# Side-chain substitutions in a nanobody against a RidA family protein

The target is a RidA family protein from a Clostridiales bacterium.

Target sequence: MKREIIQLEEANSVAPVSPAVRVGDLIFVSGQVGFDNHNKCYYGDDIETQARGAMENLKEVLEASGSDMDHLVKVSIYLTDINDFPVVNGIYKEYIHEPYPARICYGIADIFIGGLVEIEAVAVTGD

Starting nanobody, numbered sequentially: EVQLVESGGGTVQPGGSLRLSCEVSGTNVGLLVTGWDRQAPGKQRELVATIKIRNKTDYADSVKGRFAISRDKDKNTVYLEMNNLKPEDTAVYYCDVLVPLYRGYEAERSWGQGTQVTVSS

Backbone model:
Amino acid sequence: MKREIIQLEEANSVAPVSPAVRVGDLIFVSGQVGFDNHNKCYYGDDIETQARGAMENLKEVLEASGSDMDHLVKVSIYLTDINDFPVVNGIYKEYIHEPYPARICYGIADIFIGGLVEIEAVAVTGD
Amino acid sequence: EVQLVESGGGTVQPGGSLRLSCEVSGTNVGLLVTGWDRQAPGKQRELVATIKIRNKTDYADSVKGRFAISRDKDKNTVYLEMNNLKPEDTAVYYCDVLVPLYRGYEAERSWGQGTQVTVSS
Repeated sequence: MKREIIQLEEANSVAPVSPAVRVGDLIFVSGQVGFDNHNKCYYGDDIETQARGAMENLKEVLEASGSDMDHLVKVSIYLTDINDFPVVNGIYKEYIHEPYPARICYGIADIFIGGLVEIEAVAVTGD
Repeated sequence: EVQLVESGGGTVQPGGSLRLSCEVSGTNVGLLVTGWDRQAPGKQRELVATIKIRNKTDYADSVKGRFAISRDKDKNTVYLEMNNLKPEDTAVYYCDVLVPLYRGYEAERSWGQGTQVTVSS
């Protein structure tokens, strides 16, 4: 099975993870948090800001992978407080339109480095 | 660049109290995981307390109920209130911040110079 490793221009990493991996037409995207890569911190301390940042970061990785937000297959949403779901769902609707991907949303104990929301995805190439 | 400056250490008798301060520059303590570690002579550095977004805190079992971590976002400062101090709390205390790298896939810890806390009669 052949894998294509997707790299981002800012990715110069000793971390044992790729931003995305493509196998044929399928793209597996690592978890995205509402992290501001320029300032090296979260975009904000509230769920709306972090969810919007996570969606923008997901979009960037998808586009670098030969895909986009219109070619999502599955979206997994992880929240450290499940009561944040209505806010996250509102932001989600701004980025993801019909036909909708499969989706799951879980409340979890923690996110690495203390975030409020993390989003992973599977997509297909835009071609 | 992230810089951390600890202060407030000193010598105190058992049962005493101290308040440590950590002034941070180059980042926003309200938007990252910050905390305190300590290292006693001949021992490994151990995590003492952390504070996360929405002020979620965690403590080492050895200090729970006696220590309290907090922060002041306006002063970009992290605090450690230490009460009912014991001889085994003697250590150099380091403030730390986890600085995310590579979109949060990795992080590096930045520390200050440390401040000495000595609990002795």

All structures and binding changes here are computed predictions, not laboratory measurements.

## 1. I53D, K56R, G104V, A107V

In the binder's CDR2, Ile53 lies against target Tyr42, Asp45 and Leu116, while Lys56 bonds to Asp110 and the Ala109 backbone. In CDR3, Gly104 grazes the target and Ala107 meets its Phe112.

The design scores below the starting nanobody, which remains the running best. Both valines find hydrophobic contacts and Arg56 keeps the salt bridge, but Asp53 sits near target Asp110, where like charges probably repel.

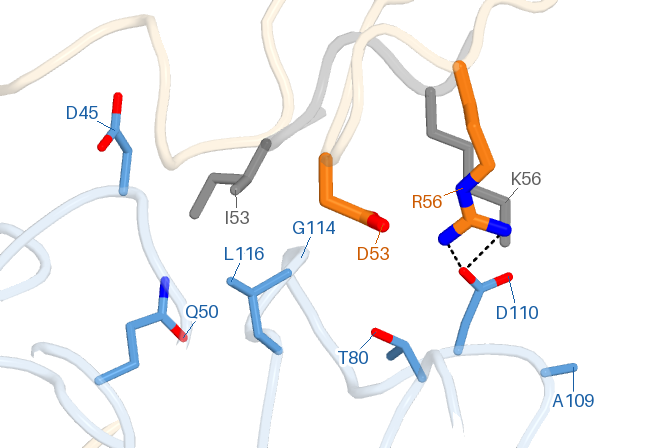
I53D and K56R near target Asp45, Asp110 and Leu116, with old side chains gray, new ones orange and target residues blue. Throughout, dashed lines are the polar contacts of just the one model drawn; only those that persist from model to model count as bonds in the text.

## 2. L31M, V99Q, A107L

Binder Leu31, in CDR1, touches target Cys41, Gly44 and Asp45. Val99 rests against target Lys40, and Ala107 against Phe112.

The predicted effect is strongly negative. Gln99 hydrogen-bonds to the Lys40 backbone and Leu107 adds Ile113, but Met31 retains only Gly44. Poorer CDR1 packing may contribute.

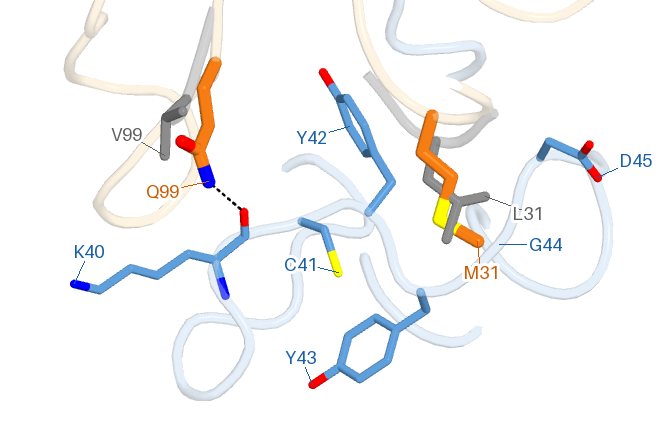
L31M and V99Q beside target Lys40, Cys41, Gly44 and Asp45.

## 3. N28R, E108S

Neither Asn28 in CDR1 nor Glu108 in CDR3 makes a lasting target contact.

The design scores about level with the running best and is not kept. Both replacements also stay clear of the target, which likely explains the neutral result.

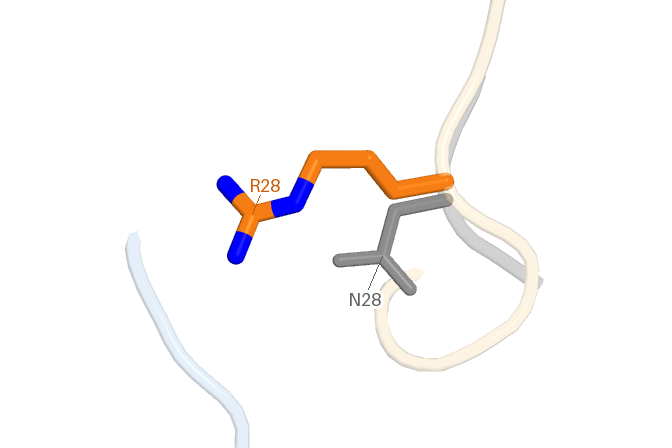
N28R, with no target residue near enough to draw.

## 4. L31S, K52R, Y105L, E106Y

Binder Leu31 contacts target Cys41, Gly44 and Asp45, and Lys52 pairs with Asp110. Tyr105 touches target Val17, Pro19 and Ser30 and hydrogen-bonds to Gln32, while Glu106 meets Ala15.

The predicted effect is positive, making this the running best. Ser31 lies against target Tyr42. Arg52 keeps the salt bridge and adds a hydrogen bond to the Ile111 backbone. Leu105 retains only Pro19, while Tyr106 covers Ala15 and Pro16. Arginine's extra hydrogen-bond donors and the ring's fit against proline may both help, though neither is tested alone.

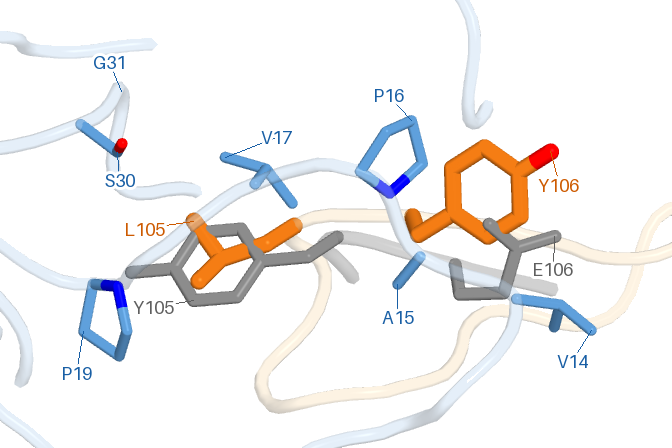
Y105L and E106Y beside target Ala15, Pro16, Val17 and Pro19.

## 5. S31G, V33I, R54H, R103K

Binder Ser31 touches target Tyr42, and Val33 brushes Phe112, Ile113 and Gly114. Arg54 forms salt bridges with target Asp81 and Asp84. Arg103 forms one with Glu60 and contacts Leu8 and Asn37.

This design scores far below the running best. It has no reliably predicted placement, so its contacts cannot be read. Replacing two salt-bridging arginines is a plausible cause.

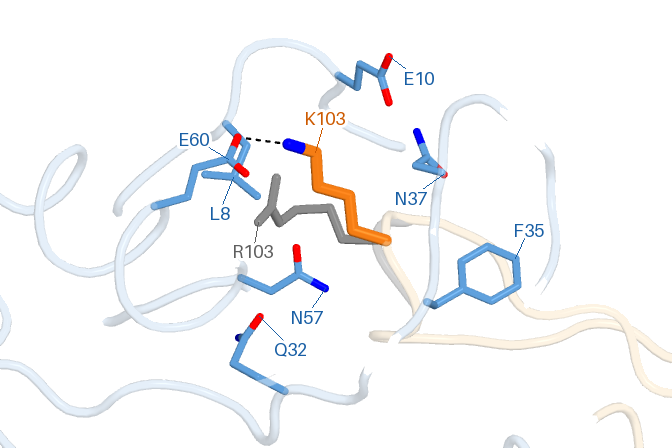
R103K among target Leu8, Asn37 and Glu60.

## 6. N28R, D58N

Binder Asn28 and Asp58, the latter in CDR2, both lack steady contact with the target.

The pair scores above design 4 and becomes the running best. Arg28 hydrogen-bonds to the target's Tyr42 backbone, and Ser31 gains hydrogen bonds to Gly44 and Asp45. Since N28R made no contact in design 3, its usefulness may depend on the substitutions inherited from design 4. Asn58 stays off the target, although removing a negative charge could also favor this acidic partner.

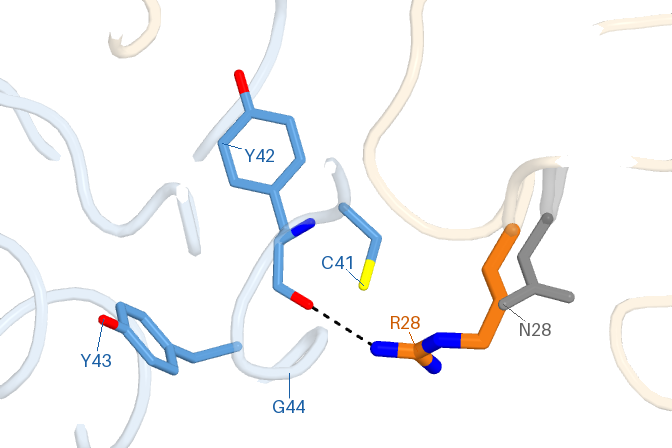
N28R beside target Cys41, Tyr42, Tyr43 and Gly44.

## 7. S31Y, L98V, Y102A

Binder Ser31 now hydrogen-bonds with target Gly44, Asp45, Gln50 and Gly115. In CDR3, Leu98 meets target Phe112, and Tyr102 spreads across Ala11, Asn12, Ala15, Val17 and Pro19.

A large negative effect is predicted. Tyr31 makes broad contact and bonds to the Tyr42 backbone, but loses serine's network. Val98 hardly reaches Phe112, and Ala102 keeps only Ala11. Added bulk at 31 apparently cannot offset the lost bonds and packing.

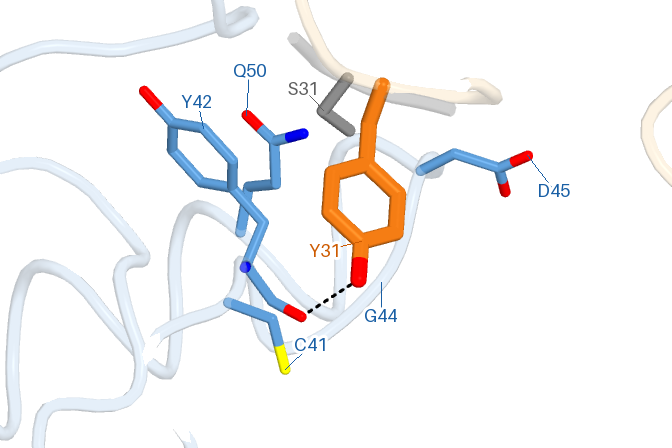
S31Y among target Tyr42, Gly44, Asp45 and Gln50.

## 8. T34S, I53P, L101T

Binder Thr34, in CDR1, makes no steady contact. Ile53 rests against target Asp45 and Leu116, and Leu101 in CDR3 skims Asn12.

The predicted effect is positive, and these substitutions join the running best. Pro53 lies against target Gly114 and Gly115, while Ser34 and Thr101 stay off the target. Arg28 gains a hydrogen bond to the Tyr43 backbone, though Ser31 loses its bond to Gly44. Proline's compact ring may suit the exposed glycine backbone and stiffen CDR2, but its share is not isolated.

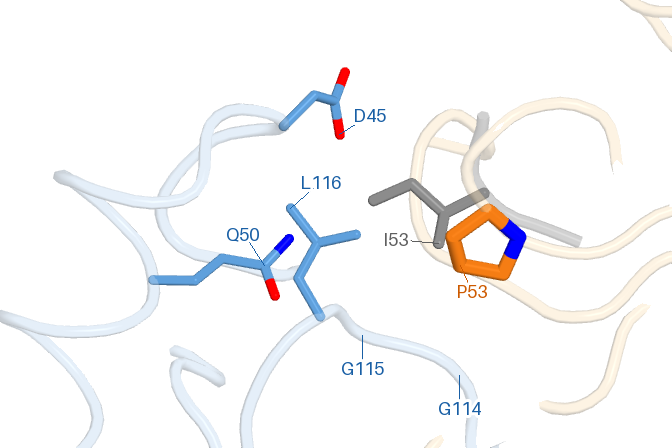
I53P near target Gly114, Gly115 and Leu116.

## 9. S31G, P53G, L105Y, Y106D

Binder Ser31 bonds to target Asp45, Gln50 and Gly115, and Pro53 meets Gly114 and Gly115. Leu105 touches target Pro19, and Tyr106 covers Ala15 and Pro16.

The result falls far below the running best. Gly31 keeps only the backbone bond to Gly115, and Gly53 makes scant contact. Tyr105 recovers its original contacts, while Asp106 trades Pro16 for a hydrogen bond to Ser13. The glycines probably cost both contact and rigidity.

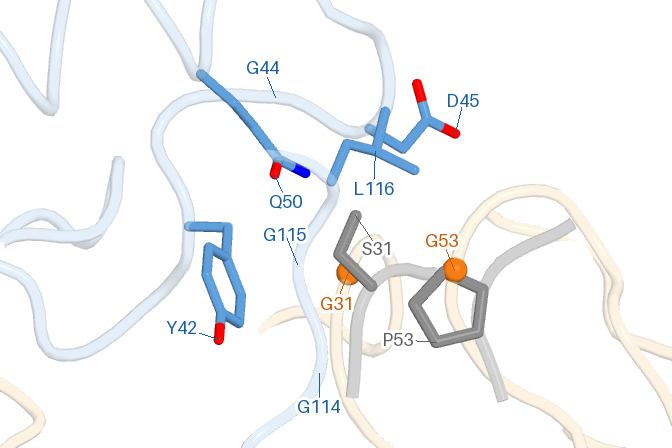
S31G and P53G near target Asp45, Gln50, Gly114 and Gly115.

## 10. S31P, L98I, R103G

Binder Ser31 bonds to target Asp45, Gln50 and Gly115. Leu98 touches target Phe112, and Arg103 contacts Leu8, Asn37 and Glu60.

The design scores below the running best. Pro31, lacking a hydroxyl and an amide hydrogen, keeps only the Gly115 bond. Ile98 just grazes Phe112, and Gly103 makes only a backbone bond to Asn37. A new salt bridge from Arg28 to target Asp45 may cushion these losses.

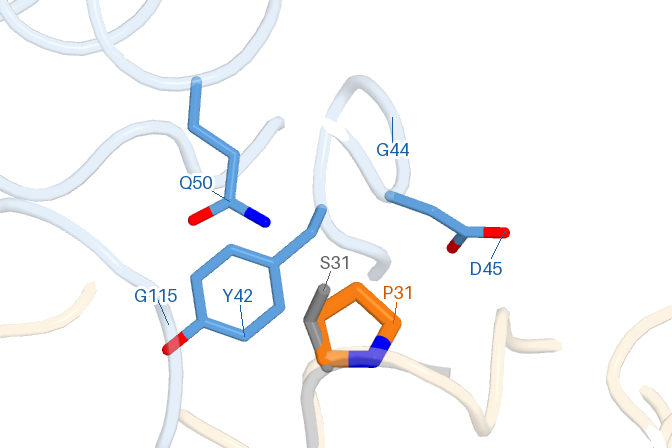
S31P beside target Tyr42, Asp45, Gln50 and Gly115.

## 11. L32F, V33L

In CDR1, Leu32 lies against target Tyr42, and Val33 lightly contacts Phe112, Ile113 and Gly114.

The predicted effect is sharply negative. Phe32 still meets Tyr42, but Leu33 has no steady contact. Binder Thr27 and Arg28 lose hydrogen bonds to the target's Lys40 and Tyr43 backbones, suggesting that the larger residues displace the loop.

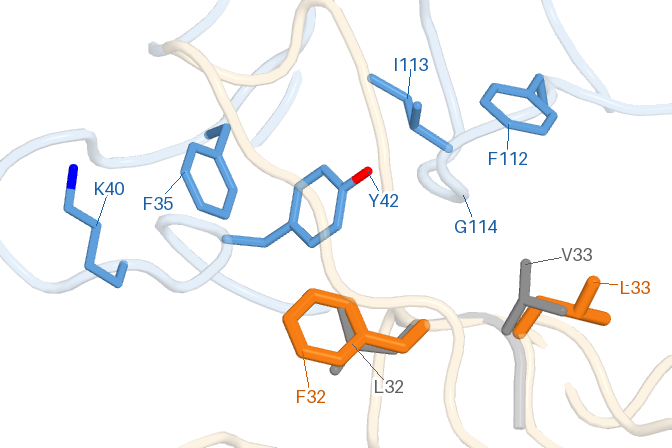
L32F and V33L near target Tyr42, Phe112 and Ile113.

## 12. R28F, S31T, L105Y, Y106E

Binder Arg28 bonds to the target's Tyr42 and Tyr43 backbones, and Ser31 to Asp45, Gln50 and Gly115. Leu105 and Tyr106 cover target Pro19, Ala15 and Pro16.

This combination scores far below the running best. Phe28 and Thr31 touch Asp45 but make none of those hydrogen bonds, even though threonine has a hydroxyl. Tyr105 regains its wider contacts, while Glu106 loses Pro16. The broken CDR1 network is a likely cause.

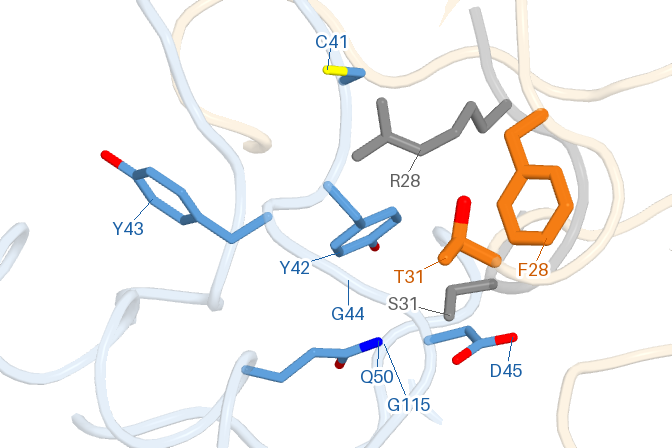
S31T and R28F beside target Tyr42, Tyr43, Asp45 and Gln50.

## 13. P53I, A107L

Binder Pro53 rests against target Gly114 and Gly115, and Ala107 against Ile113.

The predicted effect is large and negative. Ile53 shifts to Gly115 and Leu116. Leu107 adds Phe112, but Leu98 loses that same residue, and Arg28 loses its Tyr43 bond. Leucine at 107, also present in design 2, may crowd the interface, and losing proline may loosen CDR2.

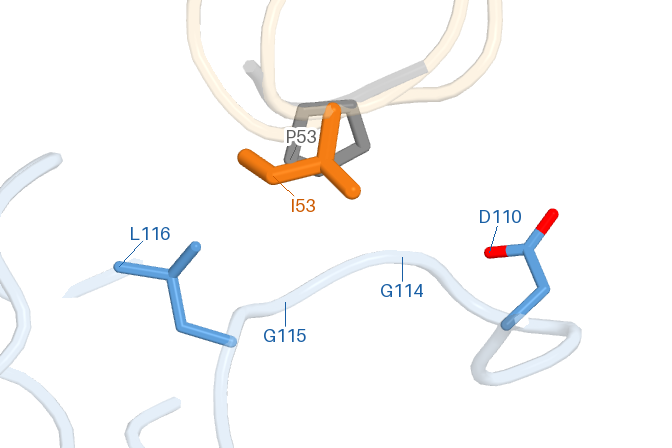
P53I near target Gly114, Gly115 and Leu116.

## 14. T27F, L98I, Y102K, R103T

In CDR1, Thr27 hydrogen-bonds to the target's Lys40 backbone. Leu98 meets target Phe112, Tyr102 covers Ala15, Val17 and Pro19, and Arg103 contacts Leu8, Asn37 and Glu60.

Together the substitutions score far below the running best. Phe27 touches Phe35 and Lys40, but the backbone bonds made by Thr27 and Arg28 disappear. All three new CDR3 residues make only glancing contact, so two loops probably weaken at once.

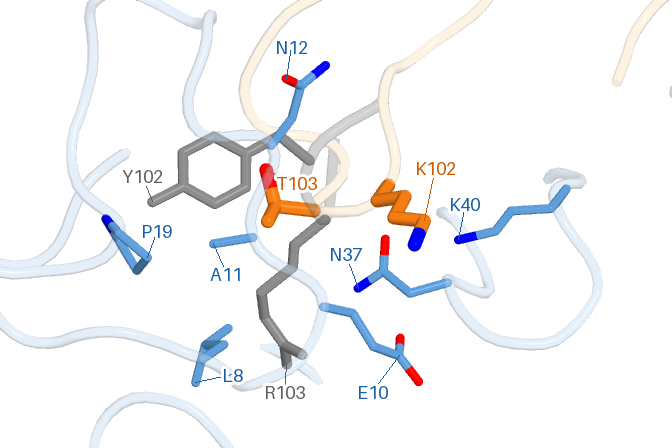
Y102K and R103T near target Leu8, Glu10, Pro19 and Asn37.

## 15. L32N, R52K, R103Q

Binder Leu32 touches target Tyr42, and Arg52 engages Asp110 and the Ile111 backbone. Arg103 pairs with target Glu60.

The prediction is strongly negative, and the binder's position is too uncertain to assign contacts. Neutral glutamine cannot form the Glu60 salt bridge, which may matter, but all three CDRs change together.

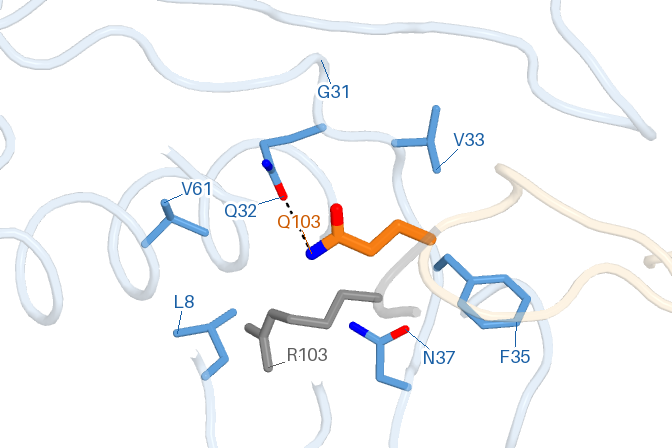
R103Q near target Leu8, Gln32, Phe35 and Asn37.

## 16. R28F, Y102K, G104W

Binder Arg28 bonds to the target's Tyr42 and Tyr43 backbones, and Tyr102 covers Ala15, Val17 and Pro19. Gly104 skims target Val33, Phe35, Asn37 and Ile113.

The design lands far below the running best. Trp104 reaches target Leu8, Val17, Pro19 and Ser30, but Lys102 sits near the like-charged Lys40. Phe28 lacks arginine's bonds, and Ser31 loses its bonds to Asp45. These costs apparently outweigh the new packing.

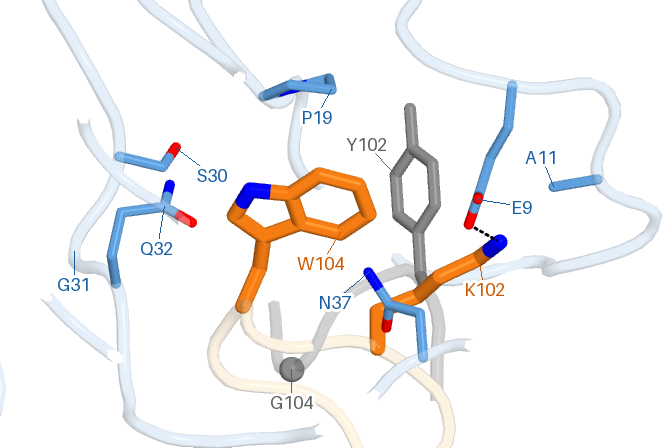
Y102K and G104W near target Pro19, Ser30, Gln32 and Asn37.

## What the predictions favor

Design 8 is the best overall, scoring far above the start with a confidently predicted interface. It carries N28R, L31S, T34S, K52R, I53P, D58N, L101T, Y105L and E106Y.

Final sequence: EVQLVESGGGTVQPGGSLRLSCEVSGTRVGSLVSGWDRQAPGKQRELVATIRPRNKTNYADSVKGRFAISRDKDKNTVYLEMNNLKPEDTAVYYCDVLVPTYRGLYAERSWGQGTQVTVSS

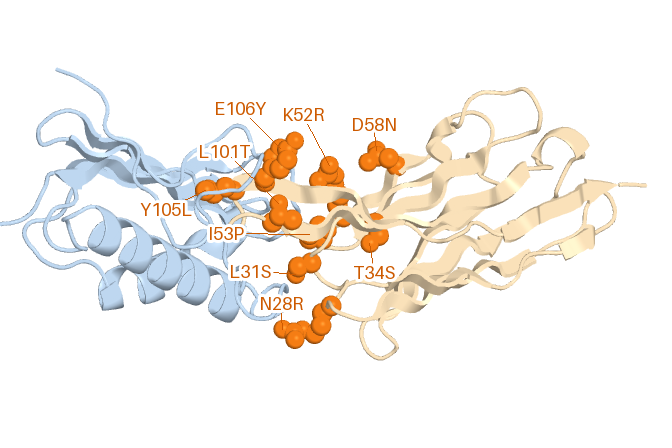
The final complex, with the target pale blue, the binder pale orange and side chains that differ from the start as orange spheres.

Because substitutions come in groups, preferences at single positions are inferences. In CDR1, the predictions favor hydrogen-bonding side chains: Thr27 and Arg28 for the target backbone at Lys40, Tyr42 and Tyr43, and a small serine at 31 for Asp45 and Gln50.

In CDR2, they favor Arg52, Arg54 and Lys56 facing target Asp81, Asp84 and Asp110, with compact Pro53 against Gly114 and Gly115.

In CDR3, they favor Arg103 opposite target Glu60, and Tyr102, Leu105 and Tyr106 over the nonpolar stretch from Ala15 to Pro19. Leu98, Pro100 and Ala107 supply packing against target Phe35, Phe112 and Ile113.

The predictions argue against an acid at binder position 53, lysine at 102, replacing Ser31 or Arg103, and extra bulk at 32, 33 or 107. New hydrophobic contacts do not appear to repay the loss of the CDR1 hydrogen bonds.